The site on this ribonuclease P protein component, from Alteromonadaceae, poses a mixed chemical problem. A helix and the neighbouring strands expose nonpolar side chains among polar ones, and beside them runs a lysine-rich loop. A binder has to cover the greasy surface while accommodating hydrogen-bonding groups and positive charge. The binder here is a 126-residue nanobody.

Target sequence: MKTFPFKRESRLLTPADFQSVFDARPKKFSCRYYTILAAKNSLAGARIGFTISKKKAKFATERNKVKRVVREYFRLNQHSLNNVDLVFIGKQGIANATNEQLRHELNYTWKKIQRQFKN

Starting nanobody: AVQLQASGGGFVQPGGSLRLSCAASGFIVDYVFMGWFRQAPGKEREFVSAIHWGEGDTYYADSVKGRFTISRDNSKNTVYLQMNSLRAEDTATYYCARNPLGLDDTSDKPSAYAVWGQGTQVTVSS

The predicted pose of the binder on its target:
């Protein structure tokens, strides 16, 4: 079985990292619970970063649960993406999404990203 | 890349008013904060005000609350800082900046801002 670690180099962490995605005129992929902005990078693989404001999910436990679910999905599915940076943005209602609702939406989102950035 | 251009500084007497503008060139994503910071000679850069581009939420340093108002015009990609009741301690170079994290608890953190404009000088003197 391939190992799918969520390594530091797979993360967008700094303001500069996020700004690089925004400067690349990213493609937007939206659903009920979130928006993902995606832009090509020049690195060895995909990266993901998160923004979930307190206005979208009041409690830190809610925000951390969402981040955990999405990070695990990314960890297991990152190799199906080419060299793409992703910014995950929580929308109103995300605190009420179940883990299965999030995974279901991510399945569709991943396919759309794959088509958009297919080589 | 996004560039920020601040303008509107000048000389004013105590009690006077100025309006600063920060024009952004290029694409602005709805999910960012735009902020104003200031730095007087020999002092650390300090937070003045921030606005969430998409949602319009505003934040102010305690020292400027009630005197300064931040606003934005989406059609012109411009952020404004209306400064009223100016005091000598407001004298500083004012910088506008963009925070791509878009998180409320980072709105006043200079380290969260990735793009900085050139400063505009505000001098309040009798």
């Amino acid at each position: 079985m391939k190992t799918f670690p969520f390594k530091r180099e797979s993360r967008l962490l700094t303001p500069a990292d996020f700004q690089s995605v925004f400067d690349a005129r990213p493609k937007k992929f939206s659903c009920r619970y979130y928006t993902i902005l995606a832009a090509k990078n020049s690195l060895a693989g995909a990266r993901i970063g998160f923004t979930i404001s307190k206005k979208k999910a009041k409690f830190a436990t809610e925000r951390n649960k969402v981040k955990r679910v999405v990070r695990e999905y990314f960890r297991l599915n990152q190799h199906s993406l080419n060299n793409v940076d992703l910014v995950f943005i929580g929308k109103q209602g995300i605190a009420n999404a179940t883990n299965e609702q999030l995974r279901h939406e991510l399945n569709y989102t991943w396919k759309k990203i794959q088509r958009q950035f297919k080589n | 890349a996004v560039q920020l251009q601040a303008s509107g500084g000048g000389f004013v007497q105590p009690g006077g008013s100025l309006r600063l503008s920060c024009a952004a060139s290029g694409f602005i994503v709805d999910y960012v904060f735009m902020g104003w910071f200031r730095q007087a000679p020999g002092k650390e850069r300090e937070f003045v005000s921030a606005i969430h581009w998409g949602e319009g939420d505003t934040y102010y340093a305690d020292s400027v609350k009630g005197r300064f108002t931040i606003s934005r015009d989406n059609s012109k990609n411009t952020v404004y800082l209306q400064m009223n009741s100016l005091r000598a301690e407001d004298t500083a170079t004012y910088y506008c900046a963009r925070n791509p994290l878009g998180l409320d608890d980072t709105s006043d953190k200079p380290s969260a801002y990735a793009v900085w404009g050139q400063g505009t000088q505000v001098t309040v003197s009798s």

All structures and outcomes are computed, with no experimental confirmation. Residues are numbered sequentially along each chain, without an antibody numbering scheme. Every mutation is made in the nanobody, and each mutant is compared with its parent, the best design up to that point.

## Mutant 1: A114G

Binder Ala114, in CDR3, rests against target Pro15 and Gln19. With A114G, the predicted interface is far worse than the parent's. Glycine only grazes Pro15. The missing methyl group probably costs packing against the helix, and glycine may also loosen the loop.

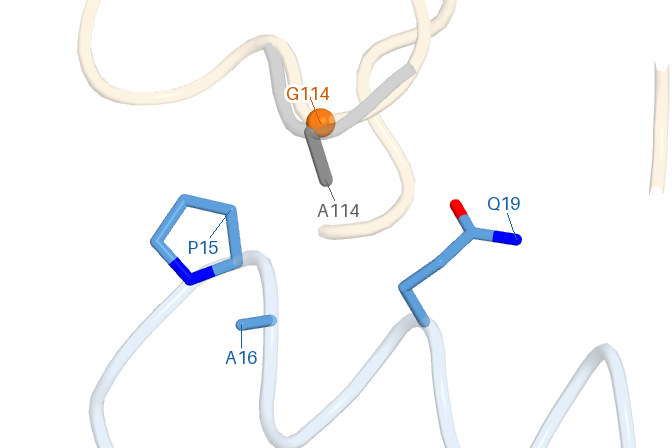
A114G near target Pro15, Ala16 and Gln19, with the old side chain gray, the new one orange and target residues blue. In every panel, a dashed line is a polar contact in that particular model; a bond that most other predictions lack is treated as absent in the text.

## Mutant 2: P100L

Binder Pro100, in CDR3, sits against target Pro15, Phe18, Gln19 and Phe22. For P100L, predicted binding deteriorates sharply relative to the parent. The mutant has no reliable placement on the target, so its contacts cannot be read. Leucine may fit the helix less well than the compact ring.

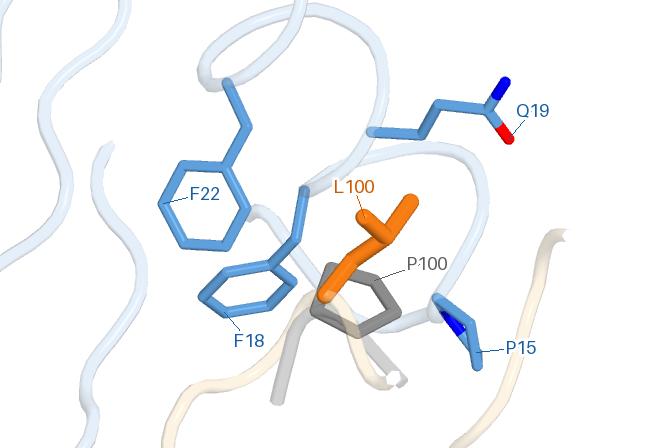
P100L with target Pro15, Phe18, Gln19 and Phe22.

## Mutant 3: L103T

Binder Leu103, in CDR3, lies along target Thr51, Ile52 and Ser53. If we introduce L103T, we expect roughly steady binding. Threonine keeps Thr51 and Ser53, while binder Asp104 gains contact with target Lys54 and hydrogen bonds to the backbone of Lys54 and Lys55. These gains may offset the lost Ile52 contact. The parent stays.

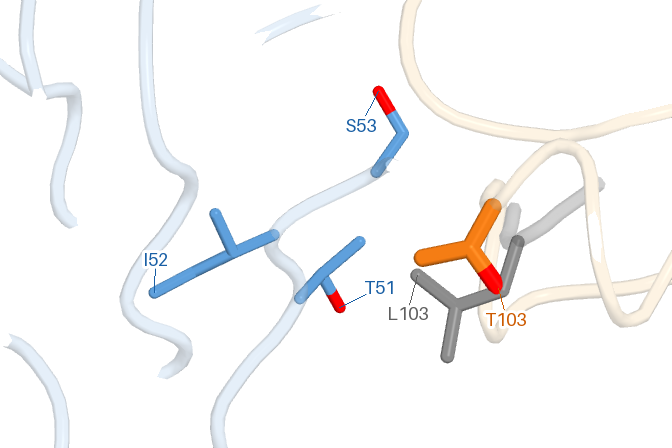
L103T with target Thr51, Ile52 and Ser53.

## Mutant 4: V32M

Binder Val32, in CDR1, touches target Phe22. When V32M is modelled, the complex is essentially unaffected. Methionine meets the same ring, and the backbone of binder Leu101 gains a hydrogen bond to target Thr51. The extra length seems to add little, and valine stays.

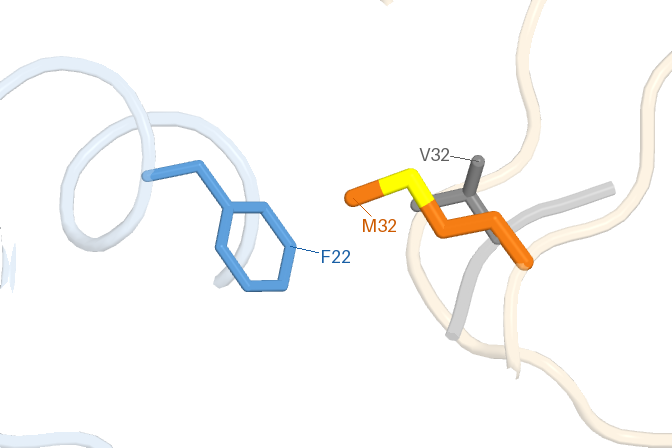
V32M beside target Phe22.

## Mutant 5: P100I

P100I replaces the binder proline that contacts target Pro15, Phe18, Gln19 and Phe22. In predicted binding, it is a large step backward. Isoleucine keeps Phe18, Gln19 and Phe22, but both it and binder Leu101 lose target Pro15. Proline's constrained backbone may help position its neighbour.

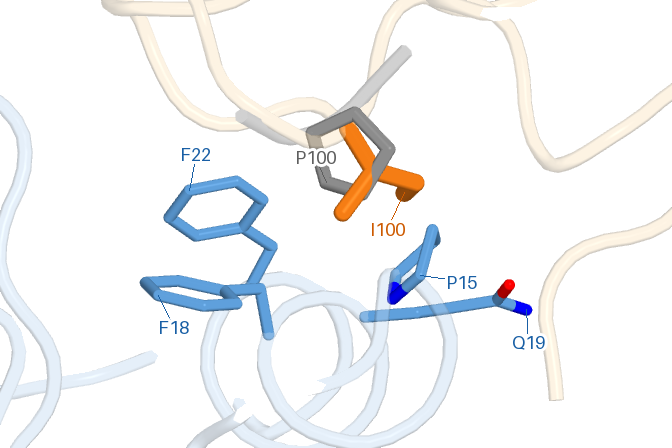
P100I with target Pro15, Phe18, Gln19 and Phe22.

## Mutant 6: F33G

Binder Phe33, in CDR1, has no consistent contact with the target. The computed interface for F33G is far worse than the parent's, and no dependable bound arrangement emerges. Direct contacts do not explain this, but the ring may support the nanobody's own loops.

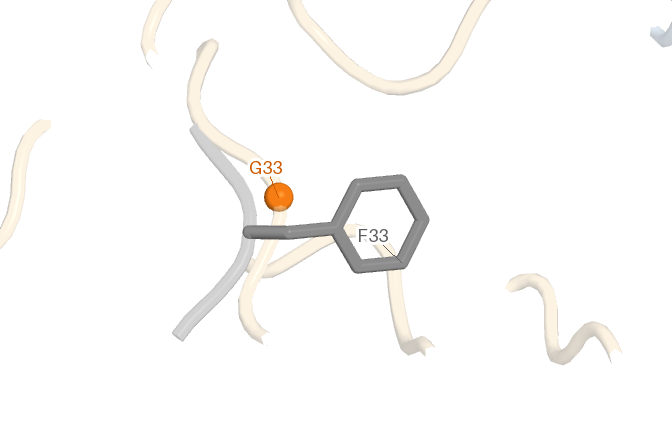
F33G, with no target residue near enough to draw.

## Mutant 7: A114N

A114N puts an amide where binder Ala114 meets target Pro15 and Gln19. Relative to the parent, predicted binding deteriorates. Asparagine keeps Pro15 and hydrogen-bonds to Gln19, and binder Leu101 and Asp104 gain hydrogen bonds to target Thr51 and Lys54, respectively. However, binder Val115 loses target Gln19, suggesting that the larger residue disturbs a close fit.

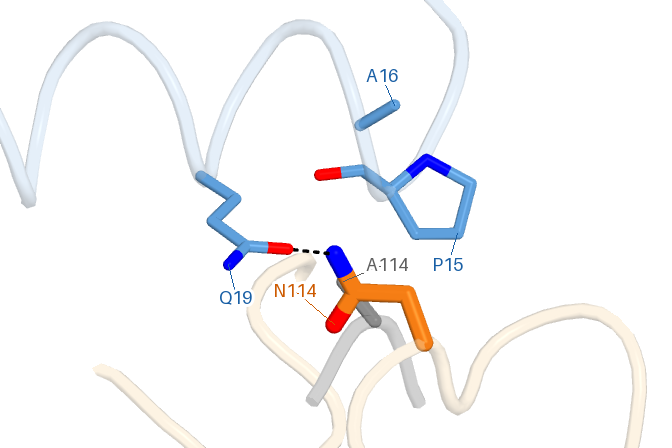
A114N with target Pro15, Ala16 and Gln19.

## Mutant 8: F27Y

Binder Phe27, in CDR1, leans on target Arg25. If we introduce F27Y, the prediction is tighter binding. Tyrosine makes no persistent target contact, so the contacts leave the gain unexplained. Its hydroxyl may simply suit an exposed position. F27Y is carried forward.

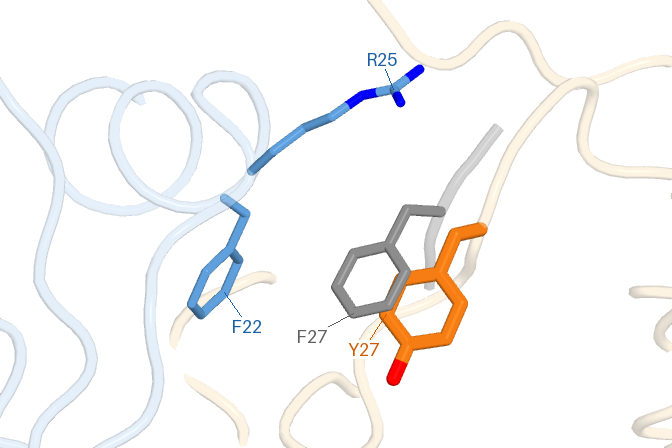
F27Y with target Phe22 and Arg25.

## Mutant 9: Y31I

In this parent, binder Tyr31 of CDR1 hydrogen-bonds to target Lys28 and touches Leu37 and Ile89. When Y31I is modelled, the complex is stabilized. Isoleucine contacts target Phe22 and Ile89, and the backbone of binder Leu101 gains a hydrogen bond to target Thr51. A smaller aliphatic side chain may nestle better between helix and strand. Y31I joins F27Y in the parent.

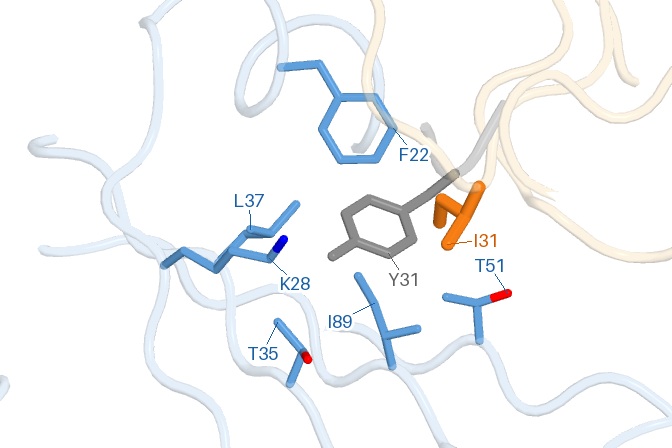
Y31I among target Phe22, Lys28, Leu37, Thr51 and Ile89.

## Mutant 10: G102T

Binder Gly102, in CDR3, only brushes target Thr51 and Ser53. For predicted binding, G102T is a major setback. Threonine hydrogen-bonds to Thr51 through both backbone and side chain, so the new contacts do not account for the loss. The loop may need glycine's small size or backbone freedom.

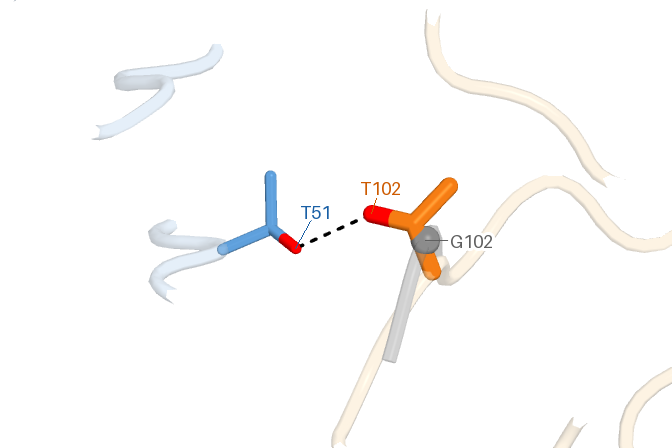
G102T beside target Thr51.

## Mutant 11: R98Q

Binder Arg98, in CDR3, starts out with a hydrogen bond to target Gln19 and a salt bridge to Asp23, but in this parent it merely skims Gln19. The predicted interface for R98Q is better than the parent's. Glutamine hydrogen-bonds to Gln19, perhaps because its shorter, neutral side chain matches the gap. R98Q is carried forward with F27Y and Y31I.

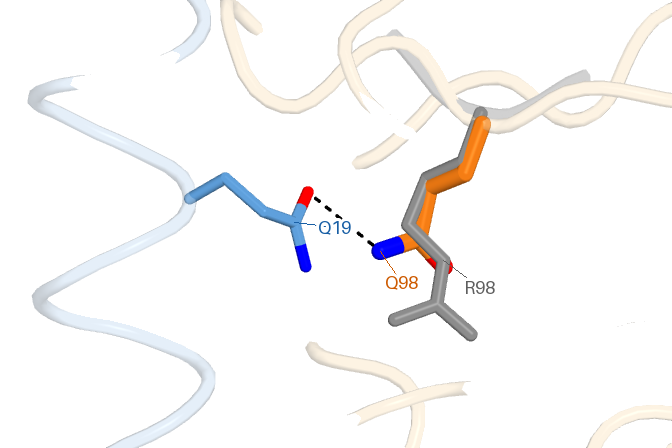
R98Q beside target Gln19.

## Mutant 12: L103A

Binder Leu103 now rests on target Ser53. For L103A, predicted binding weakens. Alanine hardly reaches target Thr51, and binder Asp104 and Asp105 lose their respective salt bridges to target Lys55 and Lys54. Since threonine is tolerated in an earlier parent, some bulk here may be enough to hold the acidic stretch in place.

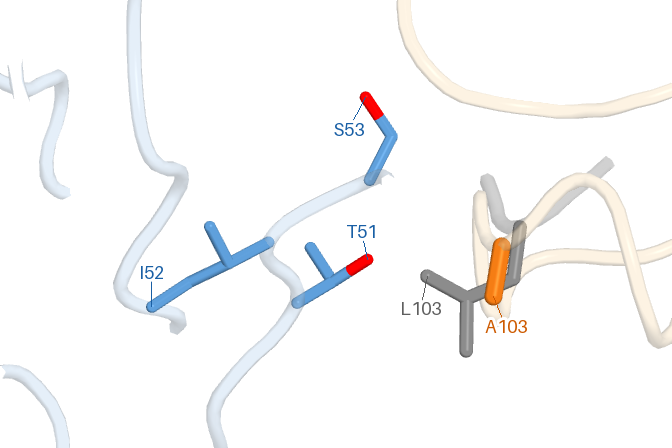
L103A with target Thr51, Ile52 and Ser53.

## Mutant 13: P100T

Binder Pro100 still covers target Pro15, Phe18, Gln19 and Phe22. If we introduce P100T, we expect much looser binding. Threonine hydrogen-bonds to the Pro15 backbone and keeps Gln19 and Phe22, but loses Phe18. Binder Asp104 also lets go of target Lys55. A new polar bond apparently cannot replace the ring's shape and rigidity.

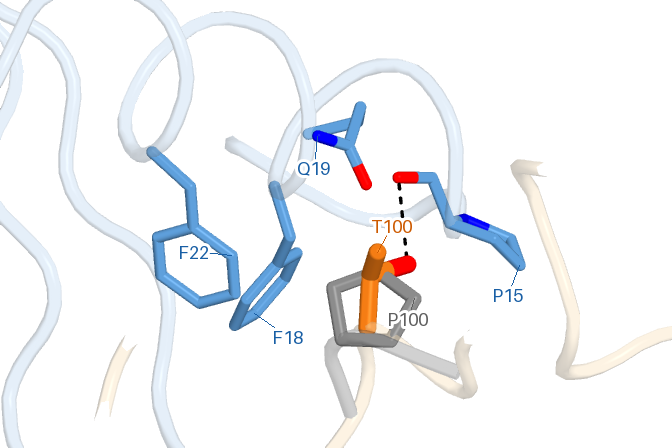
P100T with target Pro15, Phe18, Gln19 and Phe22.

## Mutant 14: A112E

Binder Ala112, in CDR3, makes glancing contact with target Pro15. When A112E is modelled, the complex is destabilized. Glutamate touches Pro15 just as lightly, so the contacts offer no clear cause. A charge with no partner may be costly beside this nonpolar residue.

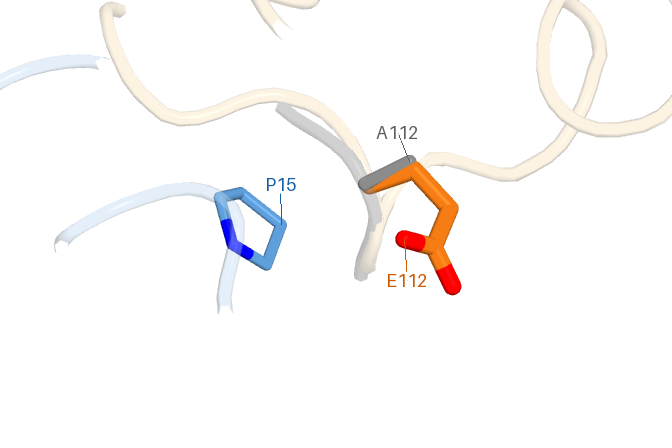
A112E beside target Pro15.

## Mutant 15: P100I

P100I is now made in the parent carrying F27Y, Y31I and R98Q, where binder Pro100 meets target Pro15, Phe18, Gln19 and Phe22. In predicted binding, it is a long step backward. Isoleucine retains only Phe18 and Phe22. Binder Leu101 loses target Pro15, and binder Asp104 loses its salt bridge to target Lys55. Binder Asp30 gains a salt bridge to target Lys28 and binder Asp105 presses against target Lys54, but these seem unable to repay a poorer fit on the helix.

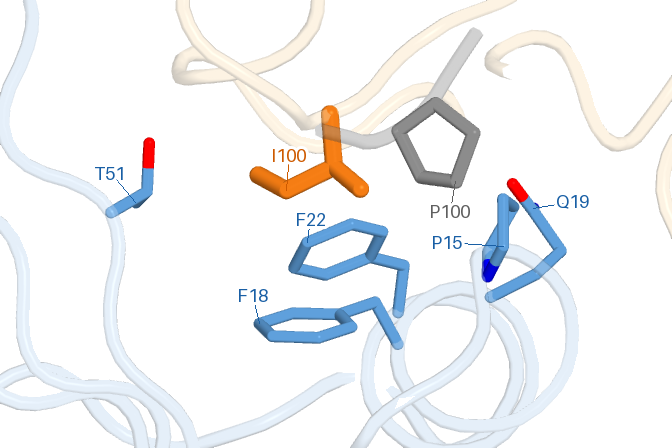
P100I with target Pro15, Phe18, Gln19, Phe22 and Thr51.

## Mutant 16: V29W

Binder Val29, in CDR1, contacts target Phe22. The computed interface for V29W is worse than the parent's. Tryptophan keeps Phe22 and reaches target Pro26 and Leu37, while binder Asp104 loses its packing against target Lys55. The large ring may shift how the nanobody sits, even as it covers more surface.

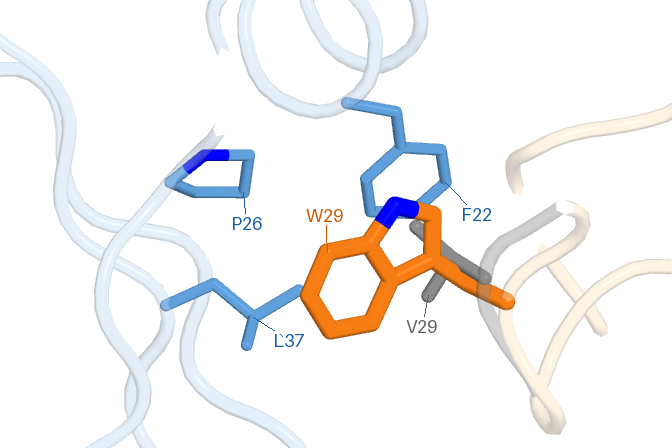
V29W with target Phe22, Pro26 and Leu37.

## Mutant 17: Q98T

Binder Gln98 hydrogen-bonds to target Gln19. For Q98T, predicted binding persists about unchanged. Threonine only grazes Gln19, while binder Ile31 gains contact with target Thr51. Glutamine's advantage over arginine may therefore owe more to shedding length or charge than to the hydrogen bond. Gln98 stays.

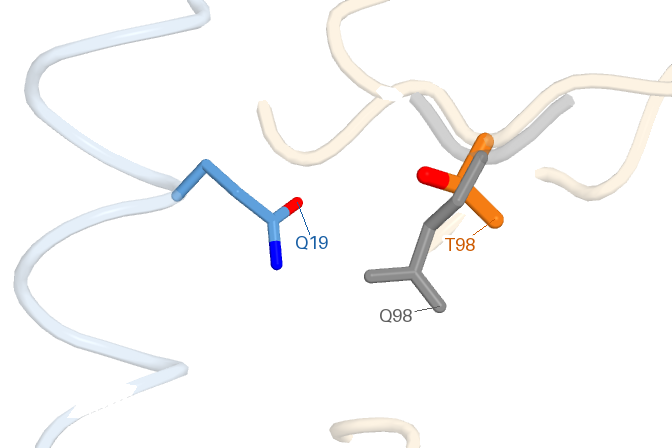
Q98T beside target Gln19.

## Mutant 18: D57S

Binder Asp57, in CDR2, forms a salt bridge with target Lys55. If we introduce D57S, binding is expected to hold about steady. Serine hydrogen-bonds to the same lysine, suggesting that a neutral polar partner suffices here. The parent keeps Asp57.

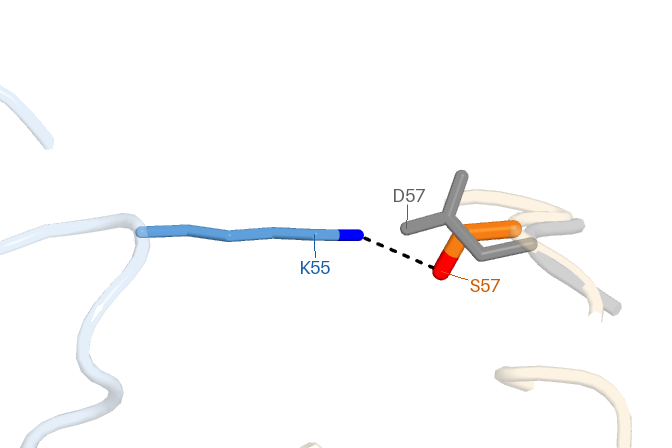
D57S beside target Lys55.

## The resulting design

The best design is mutant 11, which carries F27Y, Y31I and R98Q. It is predicted to bind far better than the starting nanobody, and its interface is modelled with confidence.

Final sequence: AVQLQASGGGFVQPGGSLRLSCAASGYIVDIVFMGWFRQAPGKEREFVSAIHWGEGDTYYADSVKGRFTISRDNSKNTVYLQMNSLRAEDTATYYCAQNPLGLDDTSDKPSAYAVWGQGTQVTVSS

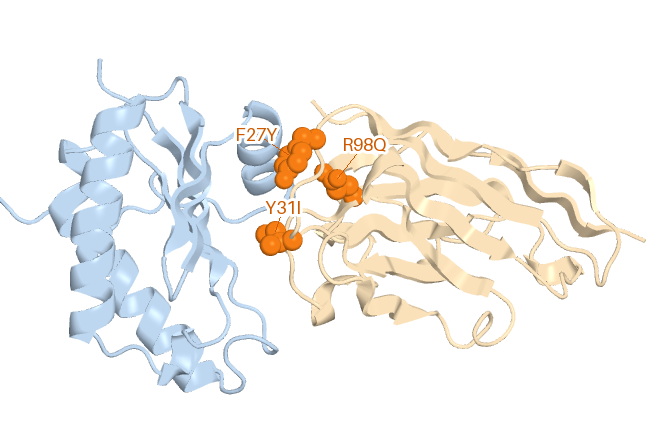
The whole final complex, with the target pale blue, the binder pale orange and side chains that differ from the start as orange spheres.

## What this target wants

The predictions favor compact nonpolar side chains against the target helix. Binder Pro100 is central, spanning target Pro15, Phe18, Gln19 and Phe22, and leucine, isoleucine and threonine all do far worse in its place. Binder Leu101, Ala114 and Val115 extend this surface, with alanine preferred to both glycine and asparagine at 114. Binder Val29, Ile31 and Val32 gather around target Phe22. At binder position 98, a neutral polar residue shorter than arginine is favored, and at 27 tyrosine is preferred to phenylalanine for reasons that remain unclear.

Toward the lysine-rich loop, the favored binder keeps Gly102 and a side chain larger than alanine at 103. Binder Glu55 pairs with target Lys56, binder Asp57 and Asp104 with target Lys55, and binder Asp105 with target Lys54, although serine serves about as well at 57.

The predictions argue against tryptophan at binder position 29, glutamate at 112 and stripping the ring from Phe33. They also warn against trading the shape of CDR3 for extra hydrogen bonds: the mutants that add them at 100, 102 and 114 are all predicted to bind less well.